Engineer: The target is a DNA alkylation repair protein from Bacillota: MVFPEEGAEASSVEEAEASSEEGAKASPEEGAVASSGKEMASPRKETMEEVLLQGMIIGGCKVPVEEKLQLAAAFIPKIDCWPVCDNFCGELKIADTDQERVWEFIQPYLKSDQEYGLRFGVVMLLHYLNPGYADLAFAHFDRIRHEGYYVKMAVAWVLSMYYVNLPELTMEYLKKNELDDFTYNKALQKIIESLRVDQETKARIKTMKRNKKSFLS

The starting design is a 64-residue minibinder: GEPTLEELFEEVKEEAKKIDDPILEAYIPALGSVLAAPLASGNKILEELLRSALKNMIKALKTY

Where do they meet?

Analyst: Mainly along the binder's second and third helices. Binder D21, I23, L24, M57, L61 and Y64 gather around target W82, P83 and Y150, while binder Y27, A30, S33, V34, L50 and A53 face target M48, E49, L52 and M56. All structures and binding effects here are computed estimates that experiments would have to confirm.

Engineer: Take the best design so far as the reference each time. Does V34Y reduce binding?

Analyst: Yes, it reduces predicted binding. The valine, in helix 2, rests against target E49 and M56. Tyrosine trades M56 for L53 and hydrogen-bonds to the E49 backbone, but the binder shifts and its S33 leaves E49. The ring may be too large to fit the original arrangement.

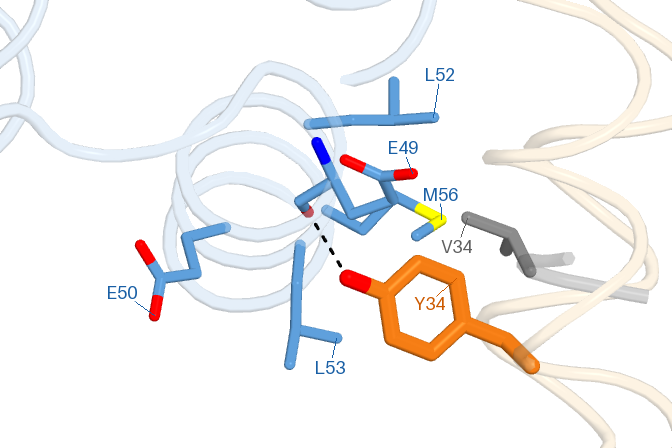
V34Y near target E49, L53 and M56, with the old side chain gray, the new one orange and target residues blue. Dashes in these pictures mark polar contacts in a single prediction; the text goes by what most predictions agree on, which may be fewer bonds.

Engineer: Is A30N bad news for binding?

Analyst: Yes, very bad news in the prediction. This helix 2 alanine lies against target M48 and E49. The asparagine design cannot be placed reliably on the target, so contacts offer no explanation. One possible cause is that asparagine supports a helix much less well than alanine.

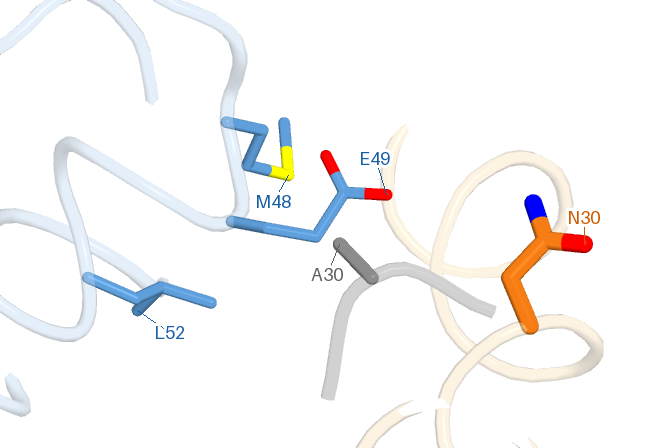
A30N laid onto the earlier design's pose, beside target M48, E49 and L52.

Engineer: Imagine a design differing from the reference only by S52G. How does its affinity compare?

Analyst: Its computed affinity is roughly unchanged. The serine, in helix 3, only grazes target E6 and E91, and glycine makes no lasting contact. The binder moves, but there seems to be little to lose with this side chain. The start remains the reference.

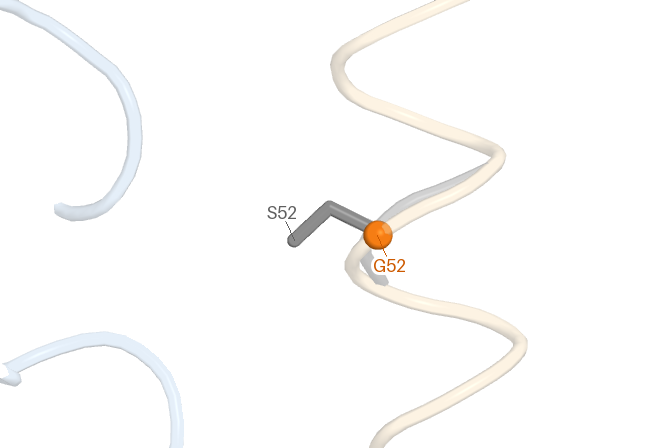
S52G, with the old binder laid onto the new pose.

Engineer: What do you expect I23Q to do to binding?

Analyst: The prediction is that it strengthens it greatly. Isoleucine, in helix 2, touches target C81, P83 and Y150. Glutamine lies against C81, W82 and Y150, and adds hydrogen bonds to target Y116 and the W82 backbone, although binder Y27 loses target M48. Its amide probably satisfies polar groups among these aromatic residues that a hydrocarbon cannot. This design becomes the reference.

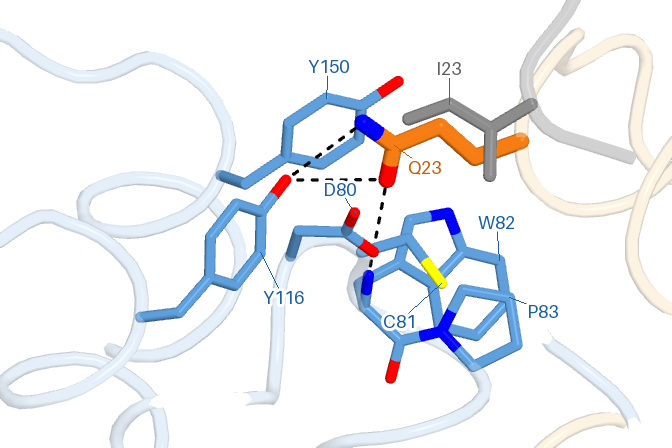
I23Q among target C81, W82, P83, Y116 and Y150.

Engineer: Does S52R reduce binding?

Analyst: No, modelled binding holds. Where serine brushes target E91 and K93, arginine forms a salt bridge with E91, and binder M57 swaps target W82 for N87. The bridge may only repay the cost of ordering and desolvating a long, charged side chain. Serine stays.

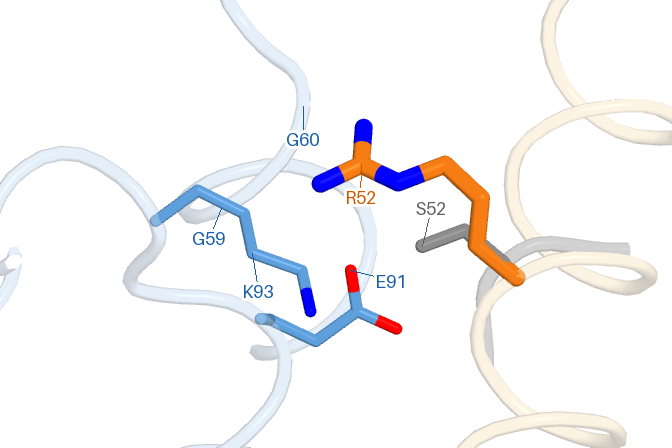
S52R beside target E91 and K93.

Engineer: Is Q23D bad news?

Analyst: Yes, predicted binding falls sharply. Aspartate still touches target C81 and W82, but loses Y150 and both of glutamine's hydrogen bonds. The binder shifts, separating its A53 from target M56 and breaking the hydrogen bond from its T63 to target W157. Aspartate is shorter, charged and lacks the amide's hydrogen-bond donor, which suggests that polarity alone is not enough here.

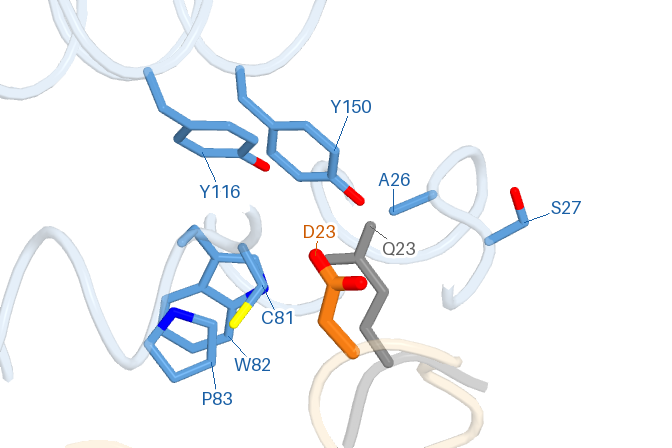
Q23D near target C81, W82, Y116 and Y150, with the old binder laid onto the new pose.

Engineer: Suppose the only change from the reference is L24I. How does affinity compare?

Analyst: It is predicted to be comparable. Both side chains reach target W82 from helix 2. Isoleucine also meets P83, and binder Y27 picks up target M48 and V84. Either hydrophobic shape appears to serve, and the added contacts bring no clear benefit, so leucine stays.

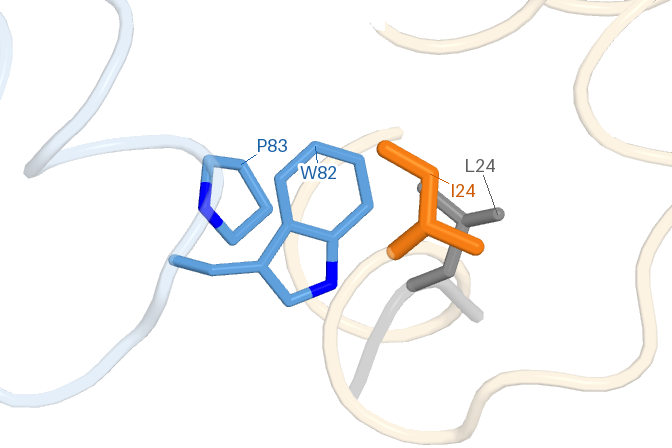
L24I beside target W82 and P83, with the old binder laid onto the new pose.

Engineer: What should A30W do to binding, if anything?

Analyst: It is expected to weaken it. Tryptophan touches target M48 and E49 just as alanine does, while binder Y27 gains target V84 and binder Y64 gains target M153. Those contacts do not explain the decline. The rigid ring may fit awkwardly, or support the helix less well.

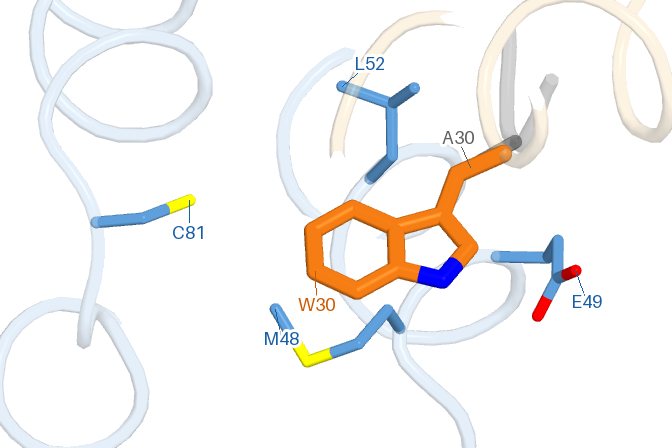
A30W near target M48, E49, L52 and C81.

Engineer: Does Y27I reduce binding?

Analyst: Yes, the computed loss is large. Tyrosine, in helix 2, spans target L52 and P83. Isoleucine keeps both and adds M48, but the binder repositions: its M57 leaves target W82 and P83, and its T63 loses the hydrogen bond to target W157. The longer aromatic side chain may set a spacing that lets helix 3 seat properly.

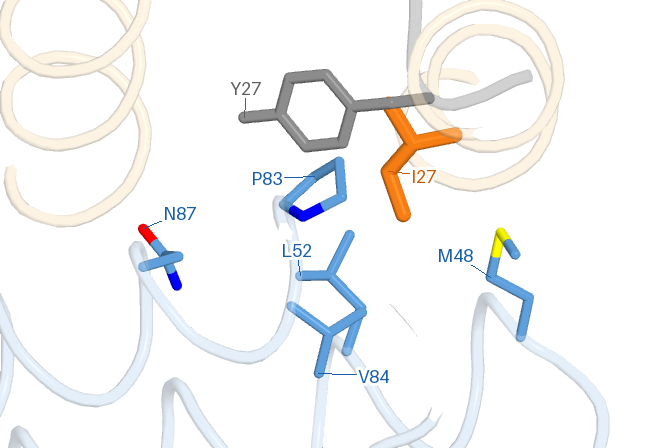
Y27I among target M48, L52, P83, V84 and N87.

Engineer: Is P38I bad news for binding?

Analyst: No, it is good news for predicted binding. Proline has no stable contact with the target, and isoleucine only skims target L53 and M56. Elsewhere, binder Y27 regains target M48 and binder L49 meets target A16. Proline lacks the backbone hydrogen that helices use for bonding, so the benefit plausibly comes from a more regular helix 2. The reference now carries I23Q and P38I.

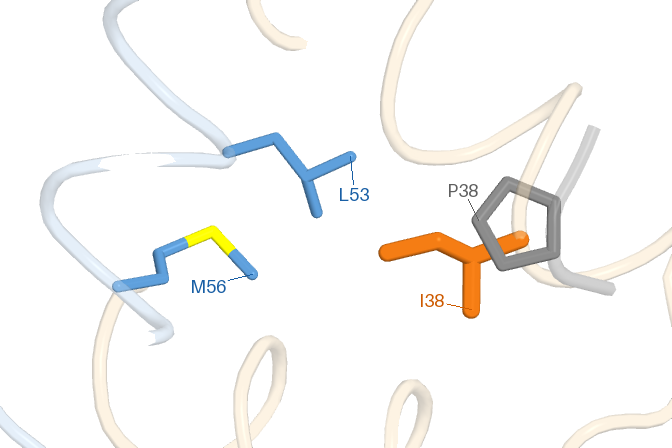
P38I near target L53 and M56, with the old binder laid onto the new pose.

Engineer: Picture that reference with only A30R added. How does its affinity compare?

Analyst: Modelled affinity is about the same. Arginine keeps alanine's contacts with target M48 and E49 and adds a salt bridge to E49. Size alone therefore cannot explain this position. Arginine is flexible and, like alanine, favors helices, which may distinguish it from asparagine and tryptophan. Alanine stays.

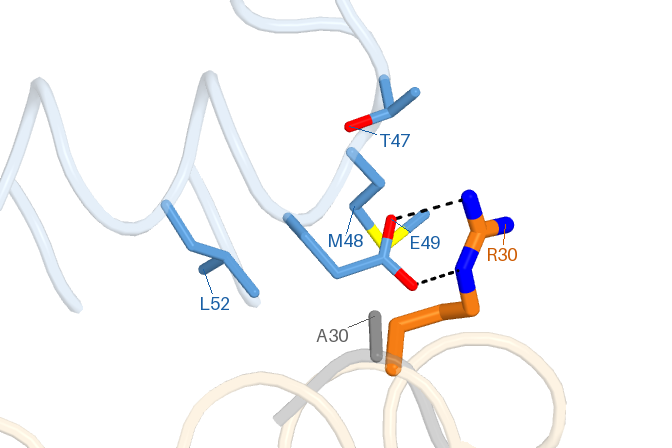
A30R beside target T47, M48, E49 and L52.

Engineer: What do you expect from S52K?

Analyst: Probably no change in binding, going by the prediction. In this reference the serine hydrogen-bonds to target K93, whereas lysine finds no steady partner. That bond appears to contribute little, which fits the tolerance for glycine and arginine here.

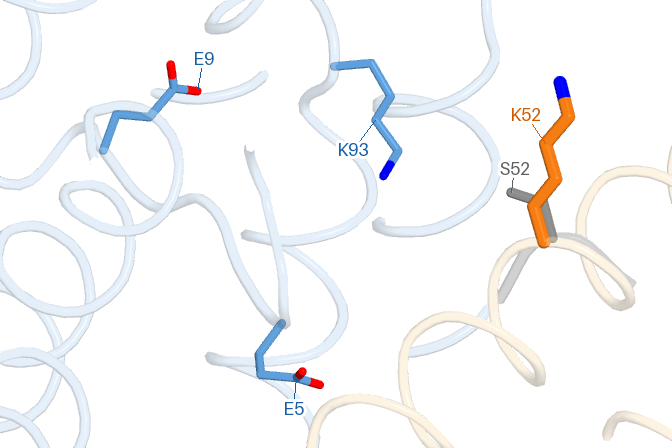
S52K near target E5, E9 and K93.

Engineer: Does K55R reduce binding?

Analyst: No, predicted binding holds. Neither side chain engages the target consistently from this helix 3 position, and the positive charge is preserved, so the interface probably notices little difference.

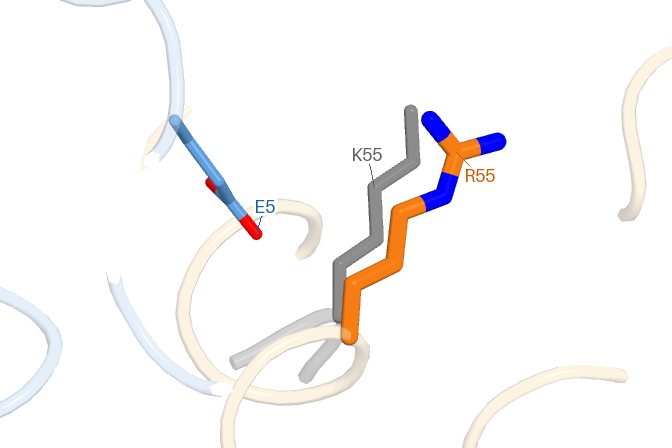
K55R with target E5.

Engineer: Is I45G bad news?

Analyst: Neither good nor bad for computed binding. The isoleucine, in helix 3, leans on target E15 and A16, and glycine gives up both. The binder shifts, its L49 leaves target A16, and its K59 loses a salt bridge to target E5. These contacts near the target's N-terminus seem dispensable. The reference is unchanged.

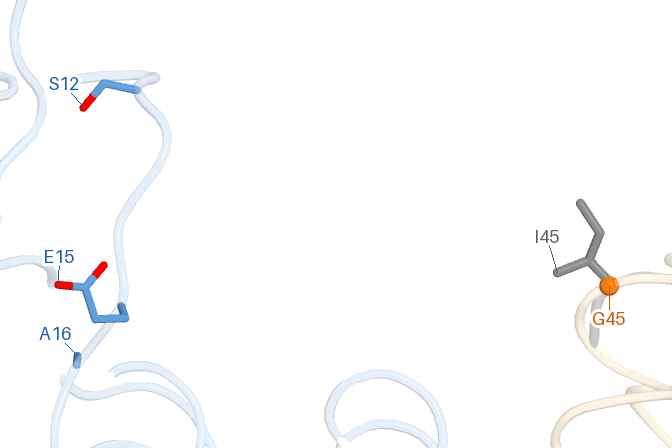
I45G near target S12, E15 and A16.

Engineer: Imagine A60I as the only difference. How does affinity compare?

Analyst: Predicted affinity is higher than the reference's. Alanine, in helix 3, touches target W157, and isoleucine reaches D86 as well. Binder L31 also gains target L52, and binder N56 hydrogen-bonds to target N87. The larger hydrophobic side chain likely fills spare room beside the tryptophan ring. This substitution is carried forward.

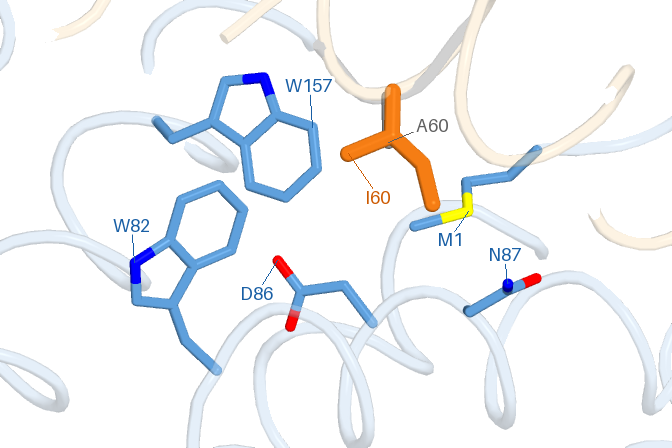
A60I among target W82, D86, N87 and W157.

Engineer: What should L49Q do to binding strength?

Analyst: It is expected to make little difference. Leucine, in helix 3, covers target M56 and I57. Glutamine keeps only M56, and binder K59 loses its salt bridge to target E5. Glutamine's methylene groups may supply enough of the packing. Leucine stays.

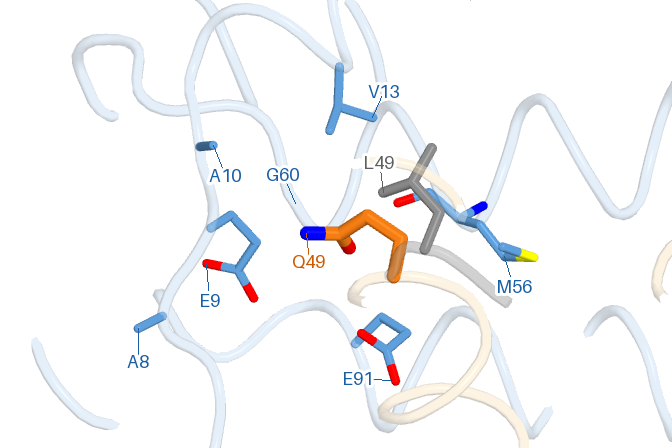
L49Q near target V13, M56, G60 and E91.

Engineer: Which design comes out best overall?

Analyst: The one combining I23Q, P38I and A60I, which has a confidently modelled interface and is predicted to bind far better than the start: GEPTLEELFEEVKEEAKKIDDPQLEAYIPALGSVLAAILASGNKILEELLRSALKNMIKILKTY

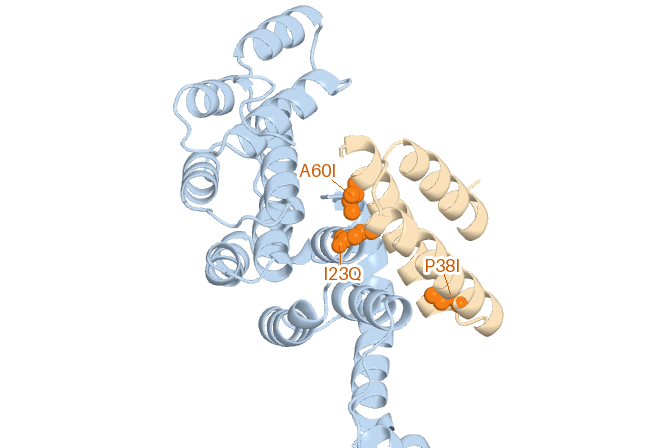
The final complex, with the target pale blue, the binder pale orange and the side chains changed by I23Q, P38I and A60I as orange spheres.

Engineer: So what does this target want from a binder?

Analyst: The predictions favor a close fit around target W82 and P83. That means glutamine at binder position 23, long enough to hydrogen-bond to target Y116 and the W82 backbone, with leucine or isoleucine at 24 and tyrosine at 27 spanning target L52 and P83. They also favor isoleucine at 60 against target W157, a helix-friendly alanine or arginine at 30, compact valine at 34, and isoleucine over proline at 38.

They disfavor aspartate or isoleucine at 23, isoleucine at 27, asparagine or tryptophan at 30, and tyrosine at 34. Binder positions 45, 49, 52 and 55 tolerate the substitutions tried, and new salt bridges to target E49 or E91 bring no clear predicted gain. Shape, well-placed hydrogen bonds and sound helices appear to matter more than added charge pairs.